Tuning a minibinder against a bacterial serine aminopeptidase S33 domain protein

How do you cover a surface where greasy side chains lie beside acids, bases and exposed backbone? Burying nonpolar groups pays, but any polar group that loses its water needs a new partner. That is the problem at this site on our target, a bacterial serine aminopeptidase S33 domain-containing protein. Every structure and binding outcome here is computed, not measured.

The target: MRHPASSILNALAYLPERQILQTPAILGMTYTDLSIGTADGETLHGWWLPAPNSVGHILFAHGNGGNVGDRVALFALLVEAGFDVLAFDYRGYGRSTGRPTEHGTYQDARAARRVLLEQPGIDPNRVLYLGKSLGGGVLLELAEAYPPAGLMLMSTFSGMRDAARSIYPFLPRPLIPDAYPSERRIRRLRVPVLIMHGDQDELLPLRHAERLYAAAREPKQLKVFPGAGHNDLILVGGRAWFELVRDWARAVVRP

The starting binder, 65 residues with two helices: MSKEQQKEFKKAFLEFMAPIKKEGYDPEEWERRSEKVAEAALQGQKRWNRIEGPFFHHYFPHDYY

The predicted pose of the binder on its target:
């Protein structure tokens, strides 16, 4: 039996897609396909997207659905902001091997970080993490072990237990595994944190972001985007989102 | 997403892209690039809406955001 008592959590948490429908090439971007070996024997697929005259480097972890191909527009915006991007697919997503589990995603992020640090022109003091939804939970664990220059969280839950109860409110709290305990982890971080959330996020109510913000240490910032939901935070935030991310990230990486 | 929603999504994204234009870009090339970025954003959004269906339909009956 390879599925522990958390089989219900896996069915709720991970919605992988194997087929990659778009690559950065459709946007005329320079990029490299990466093969990322994990410590426990999986081979992940990812992309390295260099920025001209890069001012820093972003490790990006996507949400629970789809794969890296569904986020190429985001990568274009981050490169426009002046940052190299490493994006990767967790085990079981896209062209990555294996099947997703909580521990597996932690190993995946460690392997992606190692490969990021091997890229040309990397300054380890200018590495930022950007996580969306599930990816925020993954990168919070990574940040405890390997602190970045700063951490940006988009639409991230305070914990998977609380997120699961938002979706299935009848489930007793003690019966839901305490996976991705983001609120507990962010309390221990000593790096700058930017938390971004929509006030119309019906999947993850705004209180998730408020809990993360209250638990985080200074320096910290919470930006609430009026009218934004779970998956349209960038579109609804628009220019305000882009300028916030660009300016915050540039400030963090400039000593 | 309906055809009308897709059209409105792209229009909004193109309006978002306009002020980001880099100095020195040829205007026609910037317009073509911006259209491609908006289309890529739309395709990602359409896939996400389909993937969320089981959980989303049970608590959030709308197919899109």
């Amino acid at each position: 039996m390879r599925h522990p008592a958390s089989s219900i959590l896996n069915a709720l948490a991970y919605l992988p897609e194997r087929q990659i429908l778009q690559t950065p090439a459709i946007l005329g971007m320079t990029y490299t396909d990466l093969s990322i070996g994990t410590a426990d024997g999986e081979t992940l697929h990812g992309w390295w997207l260099p920025a001209p005259n890069s001012v820093g480097h972003i490790l990006f972890a996507h949400g629970n659905g789809g794969n890296v191909g569904d986020r190429v527009a985001l990568f274009a915006l981050l490169v426009e902001a002046g940052f190299d991007v490493l994006a990767f697919d967790y085990r079981g997503y896209g062209r990555s091997t294996g099947r997703p589990t909580e521990h597996g995603t932690y190993q995946d992020a460690r392997a992606a970080r190692r490969v990021l640090l091997e890229q040309p022109g990397i300054d380890p003091n200018r590495v930022l993490y950007l996580g969306k939804s599930l990816g925020g939970g993954v990168l919070l664990e990574l940040a405890e072990a390997y602190p970045p220059a700063g951490l940006m969280l988009m639409s991230t839950f305070s914990g998977m237990r609380d997120a699961a109860r938002s979706i299935y409110p009848f489930l007793p709290r003690p019966l839901i595994p305490d996976a991705y305990p983001s609120e507990r982890r962010i309390r221990r971080l000593r790096v700058p944190v930017l938390i971004m959330h929509g006030d119309q996020d019906e999947l993850l109510p705004l209180r998730h972001a408020e809990r993360l913000y209250a638990a985080a240490r200074e320096p910290k910032q919470l930006k609430v985007f009026p009218g934004a939901g779970h998956n349209d935070l960038i579109l609804v935030g628009g220019r305000a989102w882009f300028e916030l991310v660009r300016d915050w990230a540039r400030a963090v990486v400039r000593p | 997403m309906s055809k009308e929603q897709q059209k409105e999504f792209k229009k909004a994204f193109l309006e978002f892209m306009a002020p980001i234009k880099k100095e020195g870009y040829d205007p026609e090339e910037w317009e073509r690039r911006s259209e491609k970025v908006a289309e890529a954003a739309l395709q990602g959004q359409k896939r996400w809406n389909r993937i969320e269906g089981p959980f989303f339909h049970h608590y959030f009956p709308h197919d899109y955001y």

Each design mutates the working design, meaning the best so far, and is compared with it. Residues belong to the binder unless marked as the target's.

1. Q: Would we regret ordering P19Q/A40I? A: Probably; predicted binding is far worse. P19 in helix 1 rests against target R239, while A40 in helix 2 touches target L27 and makes a backbone hydrogen bond to target Q22. The variant has no reliable pose. Isoleucine may crowd a close approach that suits alanine, but we cannot separate the two mutations.

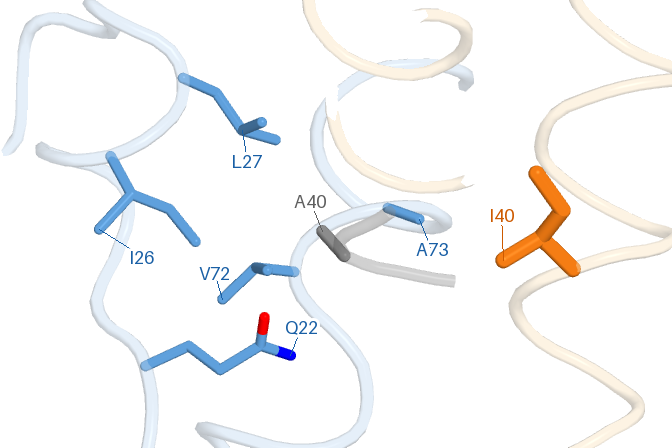
A40I laid onto the earlier pose near target Q22, I26 and L27, with the old side chain gray, the new orange and target residues blue. These views use one predicted model apiece and draw its polar contacts as dashes; the text goes by what most predictions agree on, which may be fewer bonds.

2. Q: Is F13L/I20S predicted to be the better binder? A: No, it is predicted to be much worse. In helix 1, F13 lies against target L235 and I20 against target F242. Both side chains shrink and one turns polar, which plausibly costs nonpolar burial, though the new complex is too uncertain to confirm it.

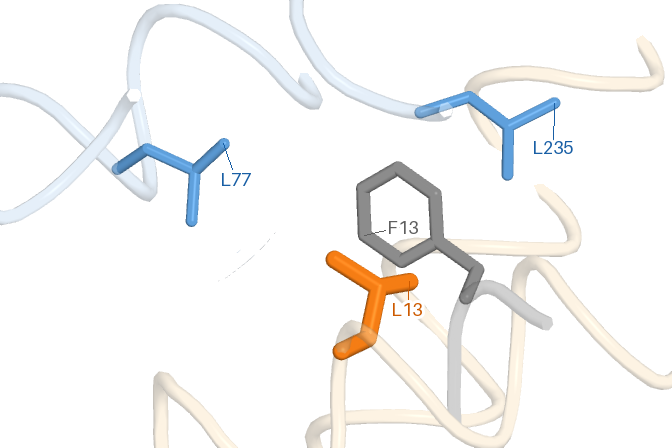
F13L beside target L77 and L235.

3. Q: Does I20V/F60P bind more tightly than the working design? A: No, less tightly, by prediction. Valine trims the side chain that meets target F242, and proline removes the loop ring that covers target L203. Either loss could matter, as could a stiffer loop; there is no dependable pose to consult.

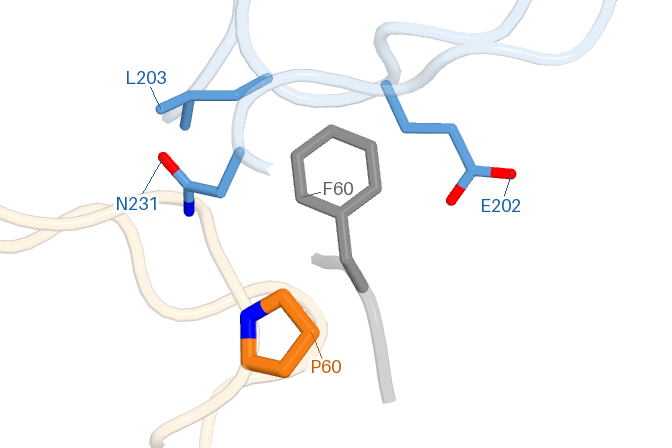
F60P laid onto the earlier pose near target E202, L203 and N231.

4. Q: What does Y59F do to binding? A: It weakens predicted binding. Y59, in the loop after helix 2, leans on target I167. Phenylalanine drops only the hydroxyl, yet the variant cannot be placed with confidence. The original contact does not explain this.

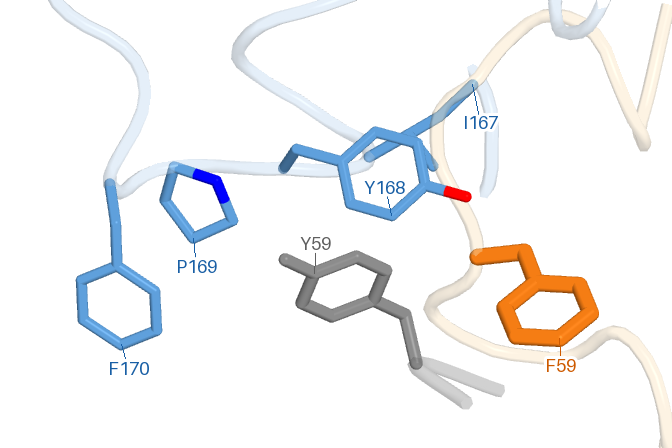
Y59F laid onto the earlier pose near target I167, Y168, P169 and F170.

5. Q: With P19Y/E39D, is binding increased, decreased or unchanged? A: Greatly decreased, as modelled. P19 meets target R239, while E39 in helix 2 only grazes target Q22. Tyrosine adds bulk and aspartate suits a helix less well than glutamate, but without a trustworthy pose the cause stays open.

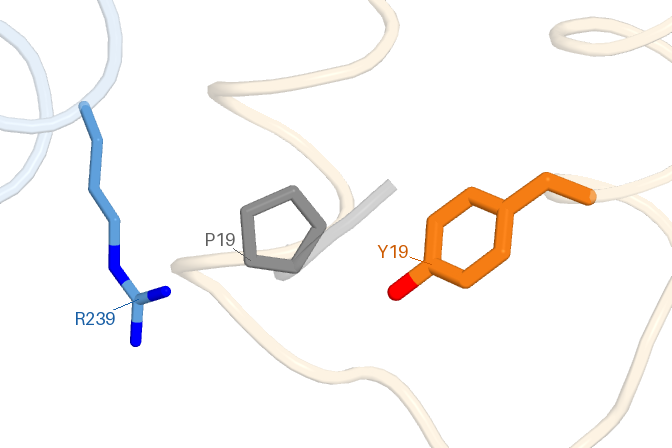
P19Y laid onto the earlier pose beside target R239.

6. Q: Is K22S/I51R an order we would regret? A: Probably; computed binding gets worse. K22, in the loop between the helices, touches target E80, and I51 in helix 2 sits against target L15 and G65. The new arrangement is uncertain. A charge beside that leucine may be costly, as may the shorter loop side chain. The start remains our working design.

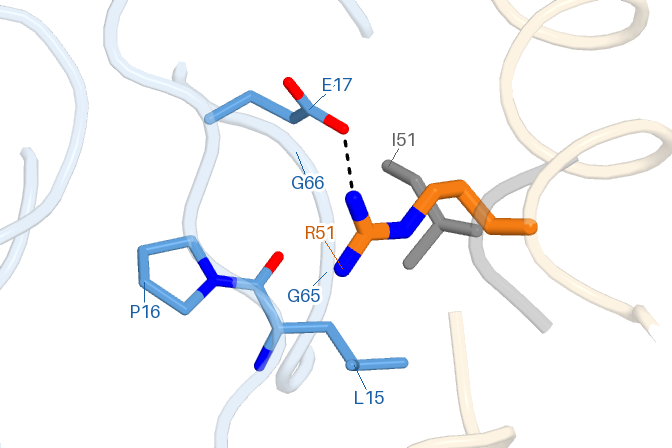
I51R near target L15, E17 and G65.

7. Q: Is A12R/E52Y predicted to be the better binder? A: Yes, by a wide margin, and it becomes the working design. In helix 2, E52 hydrogen-bonds to target N231; Y52 instead lies against target L15 and hydrogen-bonds to target N64 and the backbone of target G65. Position 12 in helix 1 just brushes target L235 before and after. The pose shifts, and F16 reaches target I234. A ring tipped with a hydroxyl seems well suited to this mixed surface, although the gain belongs to the pair.

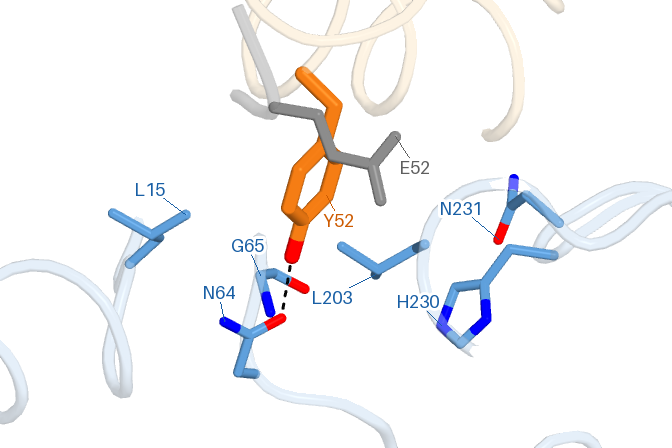
E52Y among target L15, N64, G65 and N231.

8. Q: Does R33F bind more tightly than the working design? A: Yes, far more tightly in the prediction, so we carry it forward. R33 in helix 2 forms a salt bridge with target E80, whereas F33 only skims target L27, M29 and A76. Meanwhile V37 gains target A76, and W48 gains target D70 and R71 while losing a hydrogen bond to target N231. Salt bridges often repay little of their desolvation cost, and the ring may help the helix settle; its own light contacts hardly explain so large a gain.

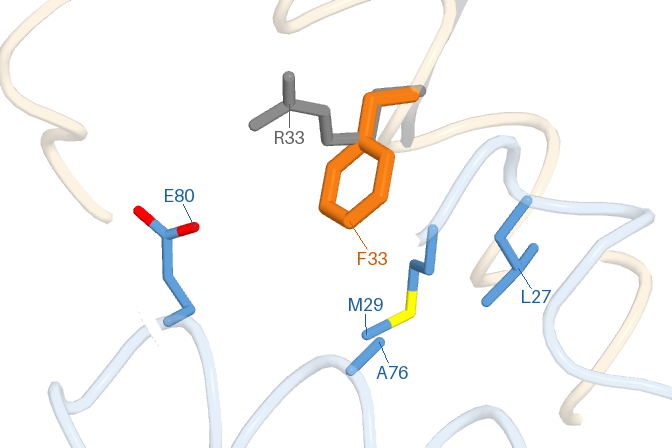
R33F with target L27, M29, A76 and E80.

9. Q: What does R12S do to binding? A: It is predicted to weaken it, so R12 stays. Serine actually sits against target L235, which arginine only grazes. Elsewhere, W48 trades target D70 and R71 for target H230, and V37 leaves target A76. The local contact does not account for the loss, so arginine may help indirectly.

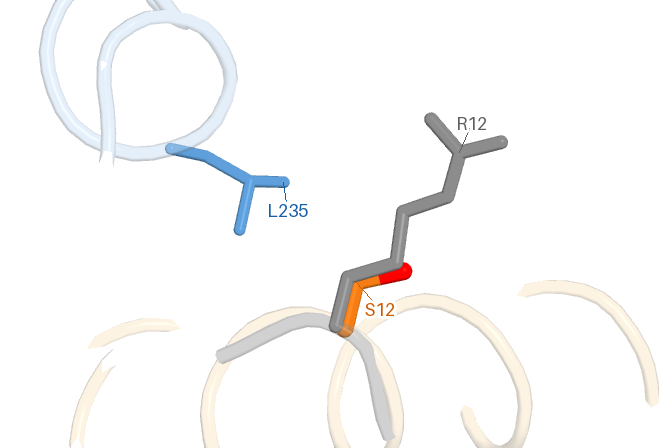
R12S beside target L235.

10. Q: Does R47W leave binding increased, decreased or unchanged? A: Sharply decreased, by prediction. R47 in helix 2 lies along target E17, L21 and D70, forming a salt bridge with that aspartate and a hydrogen bond to the backbone of target Q19. W47 rests on target G65, G66 and D70 with neither polar link, and W48 and I51 lose contacts too. This acidic patch appears to need arginine's charge and hydrogen-bond donors.

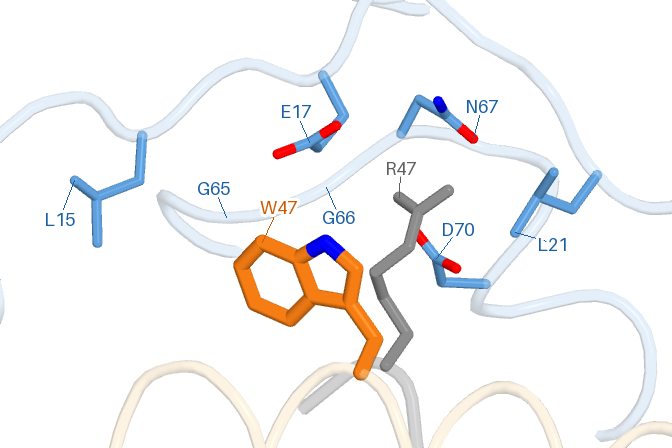
R47W among target E17, L21, G65, G66 and D70.

11. Q: Would we be sorry to have ordered F9L/P61V? A: Probably; modelled binding is far worse. F9 in helix 1 covers target L235, and L9 touches both target L235 and V236. In the last loop, P61 brushes target G227, while V61 finds no lasting partner. The pose shifts: some contacts form, but F16 loses target L77 and I234, and K36 loses target L27. That reseating may be the cost, and either mutation could cause it.

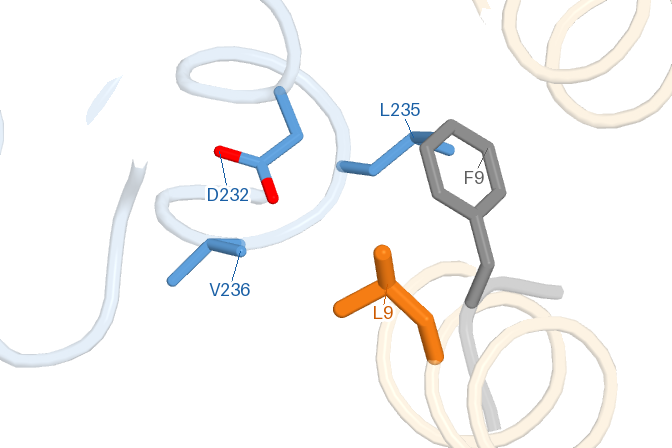
F9L near target D232, L235 and V236, with the old binder laid onto the new pose.

12. Q: Is I51Y predicted to be the better binder? A: No, it is predicted to be comparable, and we keep I51. Tyrosine retains target L15 and E17, adds a hydrogen bond to that glutamate and gives up target G65. Elsewhere, K22 and Q45 gain hydrogen bonds while V37 and W48 lose packing. The gains and losses may simply cancel.

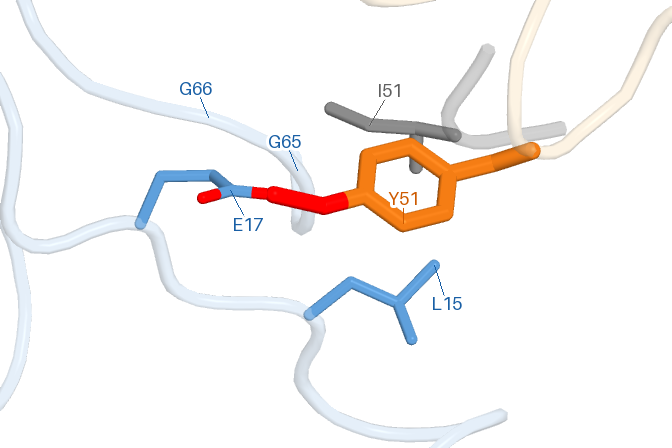
I51Y near target L15, E17 and G65.

13. Q: Does Y59H bind more tightly than the working design? A: No, about as tightly, as computed. By now Y59 only grazes target D232, and H59 makes no persistent contact, so little seems to be at stake. Recall that Y59F is a change to the starting design, where this residue meets a different part of the target. Y59 stays.

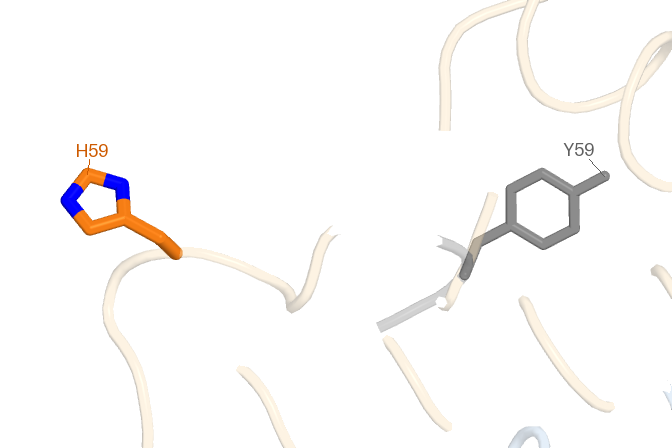
Y59H, with the old binder laid onto the new pose and no target residue near enough to draw.

14. Q: What does W30H/Y52V do to binding? A: It weakens predicted binding. W30 in helix 2 rests on target E80, and Y52 engages target L15, N64 and G65. Neither replacement holds a steady contact, and the pose shifts. Valine lacks tyrosine's reach and hydroxyl, a likely cost, though the smaller ring at position 30 may contribute.

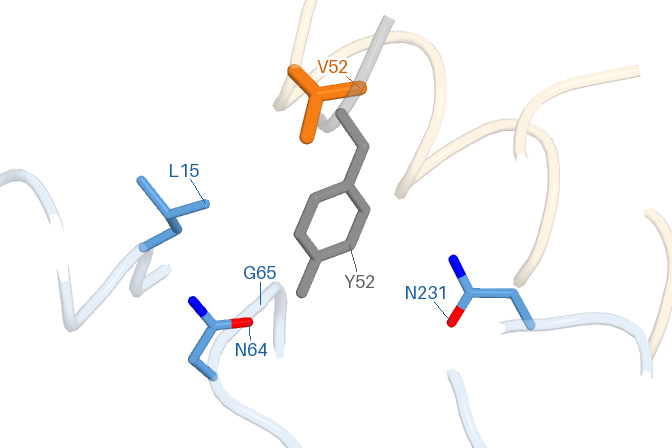
Y52V with target L15, N64, G65 and N231.

15. Q: With F16L/P19S, is binding increased, decreased or unchanged? A: Increased, by prediction, and both mutations join the working design. F16 in helix 1 touches target L77, I234, G238, R239 and F242; L16 keeps only the glycine. S19, like proline, meets target R239. Although M17 and W48 lose packing, new hydrogen bonds link K22 to the backbone of target E80, Y25 to target E80, and Q45 to target N231. Less bulk, or a helix freed of proline, may let these groups meet; we cannot tell which.

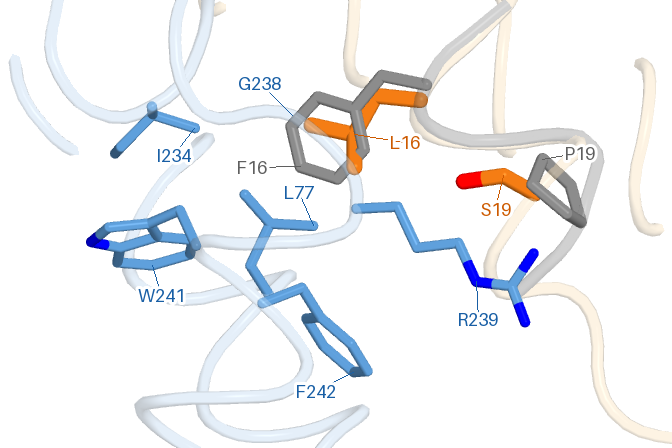
F16L/P19S near target L77, I234, G238, R239 and F242.

16. Q: Would we regret ordering V37A/Q45I? A: Probably; binding is expected to get worse, so neither is kept. In helix 2, V37 fits against target L27, A73 and A76, while alanine scarcely reaches the first two. I45 touches target N231 but cannot make glutamine's hydrogen bond. Either loss could outweigh the closer contact of F33 with target A76.

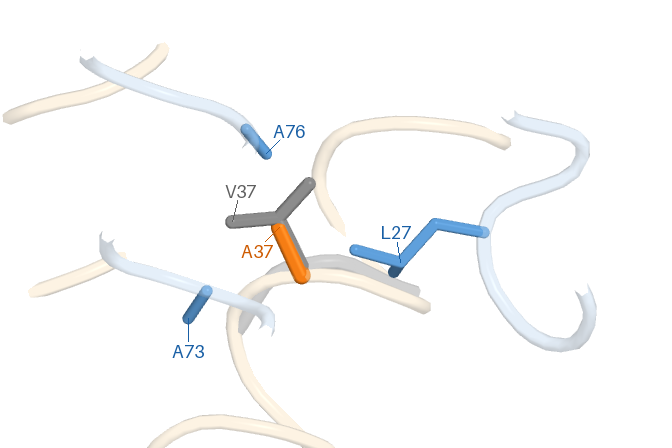
V37A beside target L27, A73 and A76.

The best overall is design 15, carrying A12R/F16L/P19S/R33F/E52Y. It is predicted to bind far better than the start, with a confidently modelled interface.

Its sequence: MSKEQQKEFKKRFLELMASIKKEGYDPEEWERFSEKVAEAALQGQKRWNRIYGPFFHHYFPHDYY

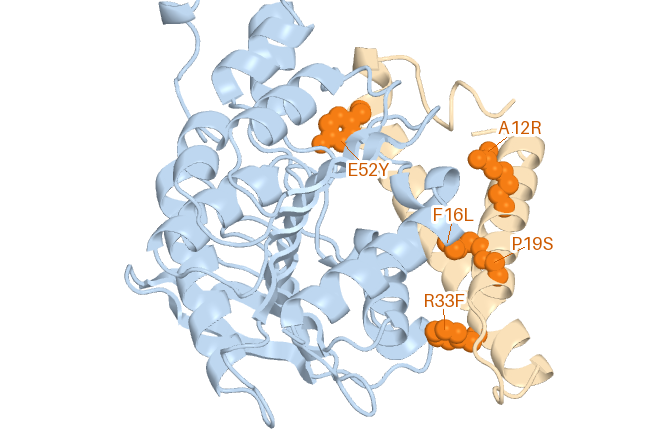
The whole final complex, with the target pale blue, the binder pale orange and side chains that differ from the start as orange spheres.

So what does this target want? Along helix 1, the predictions favor nonpolar cover: F9 and F13 on target L235, and I20 on target F242. They prefer arginine to serine at position 12, and the pair L16 and S19 to phenylalanine and proline. Along helix 2, they favor phenylalanine over arginine at position 33, and arginine at position 47 to pair with target D70. Position 51 accepts isoleucine or tyrosine against target L15.

With less certainty, because the mutations come in pairs, they favor a tyrosine at position 52 that both packs and hydrogen-bonds, valine at 37, a small residue at 40, and a partner for target N231 at 45. In the final model, K22, Y25 and W30 all engage target E80.

The clearest thing to avoid is exchanging the charge at position 47 for tryptophan's bulk. The paired designs also caution against shrinking the side chains at 9, 13, 20, 37 or 52, or placing a charge at 51. Above all, the predictions favor matching each patch's chemistry over simply adding contacts.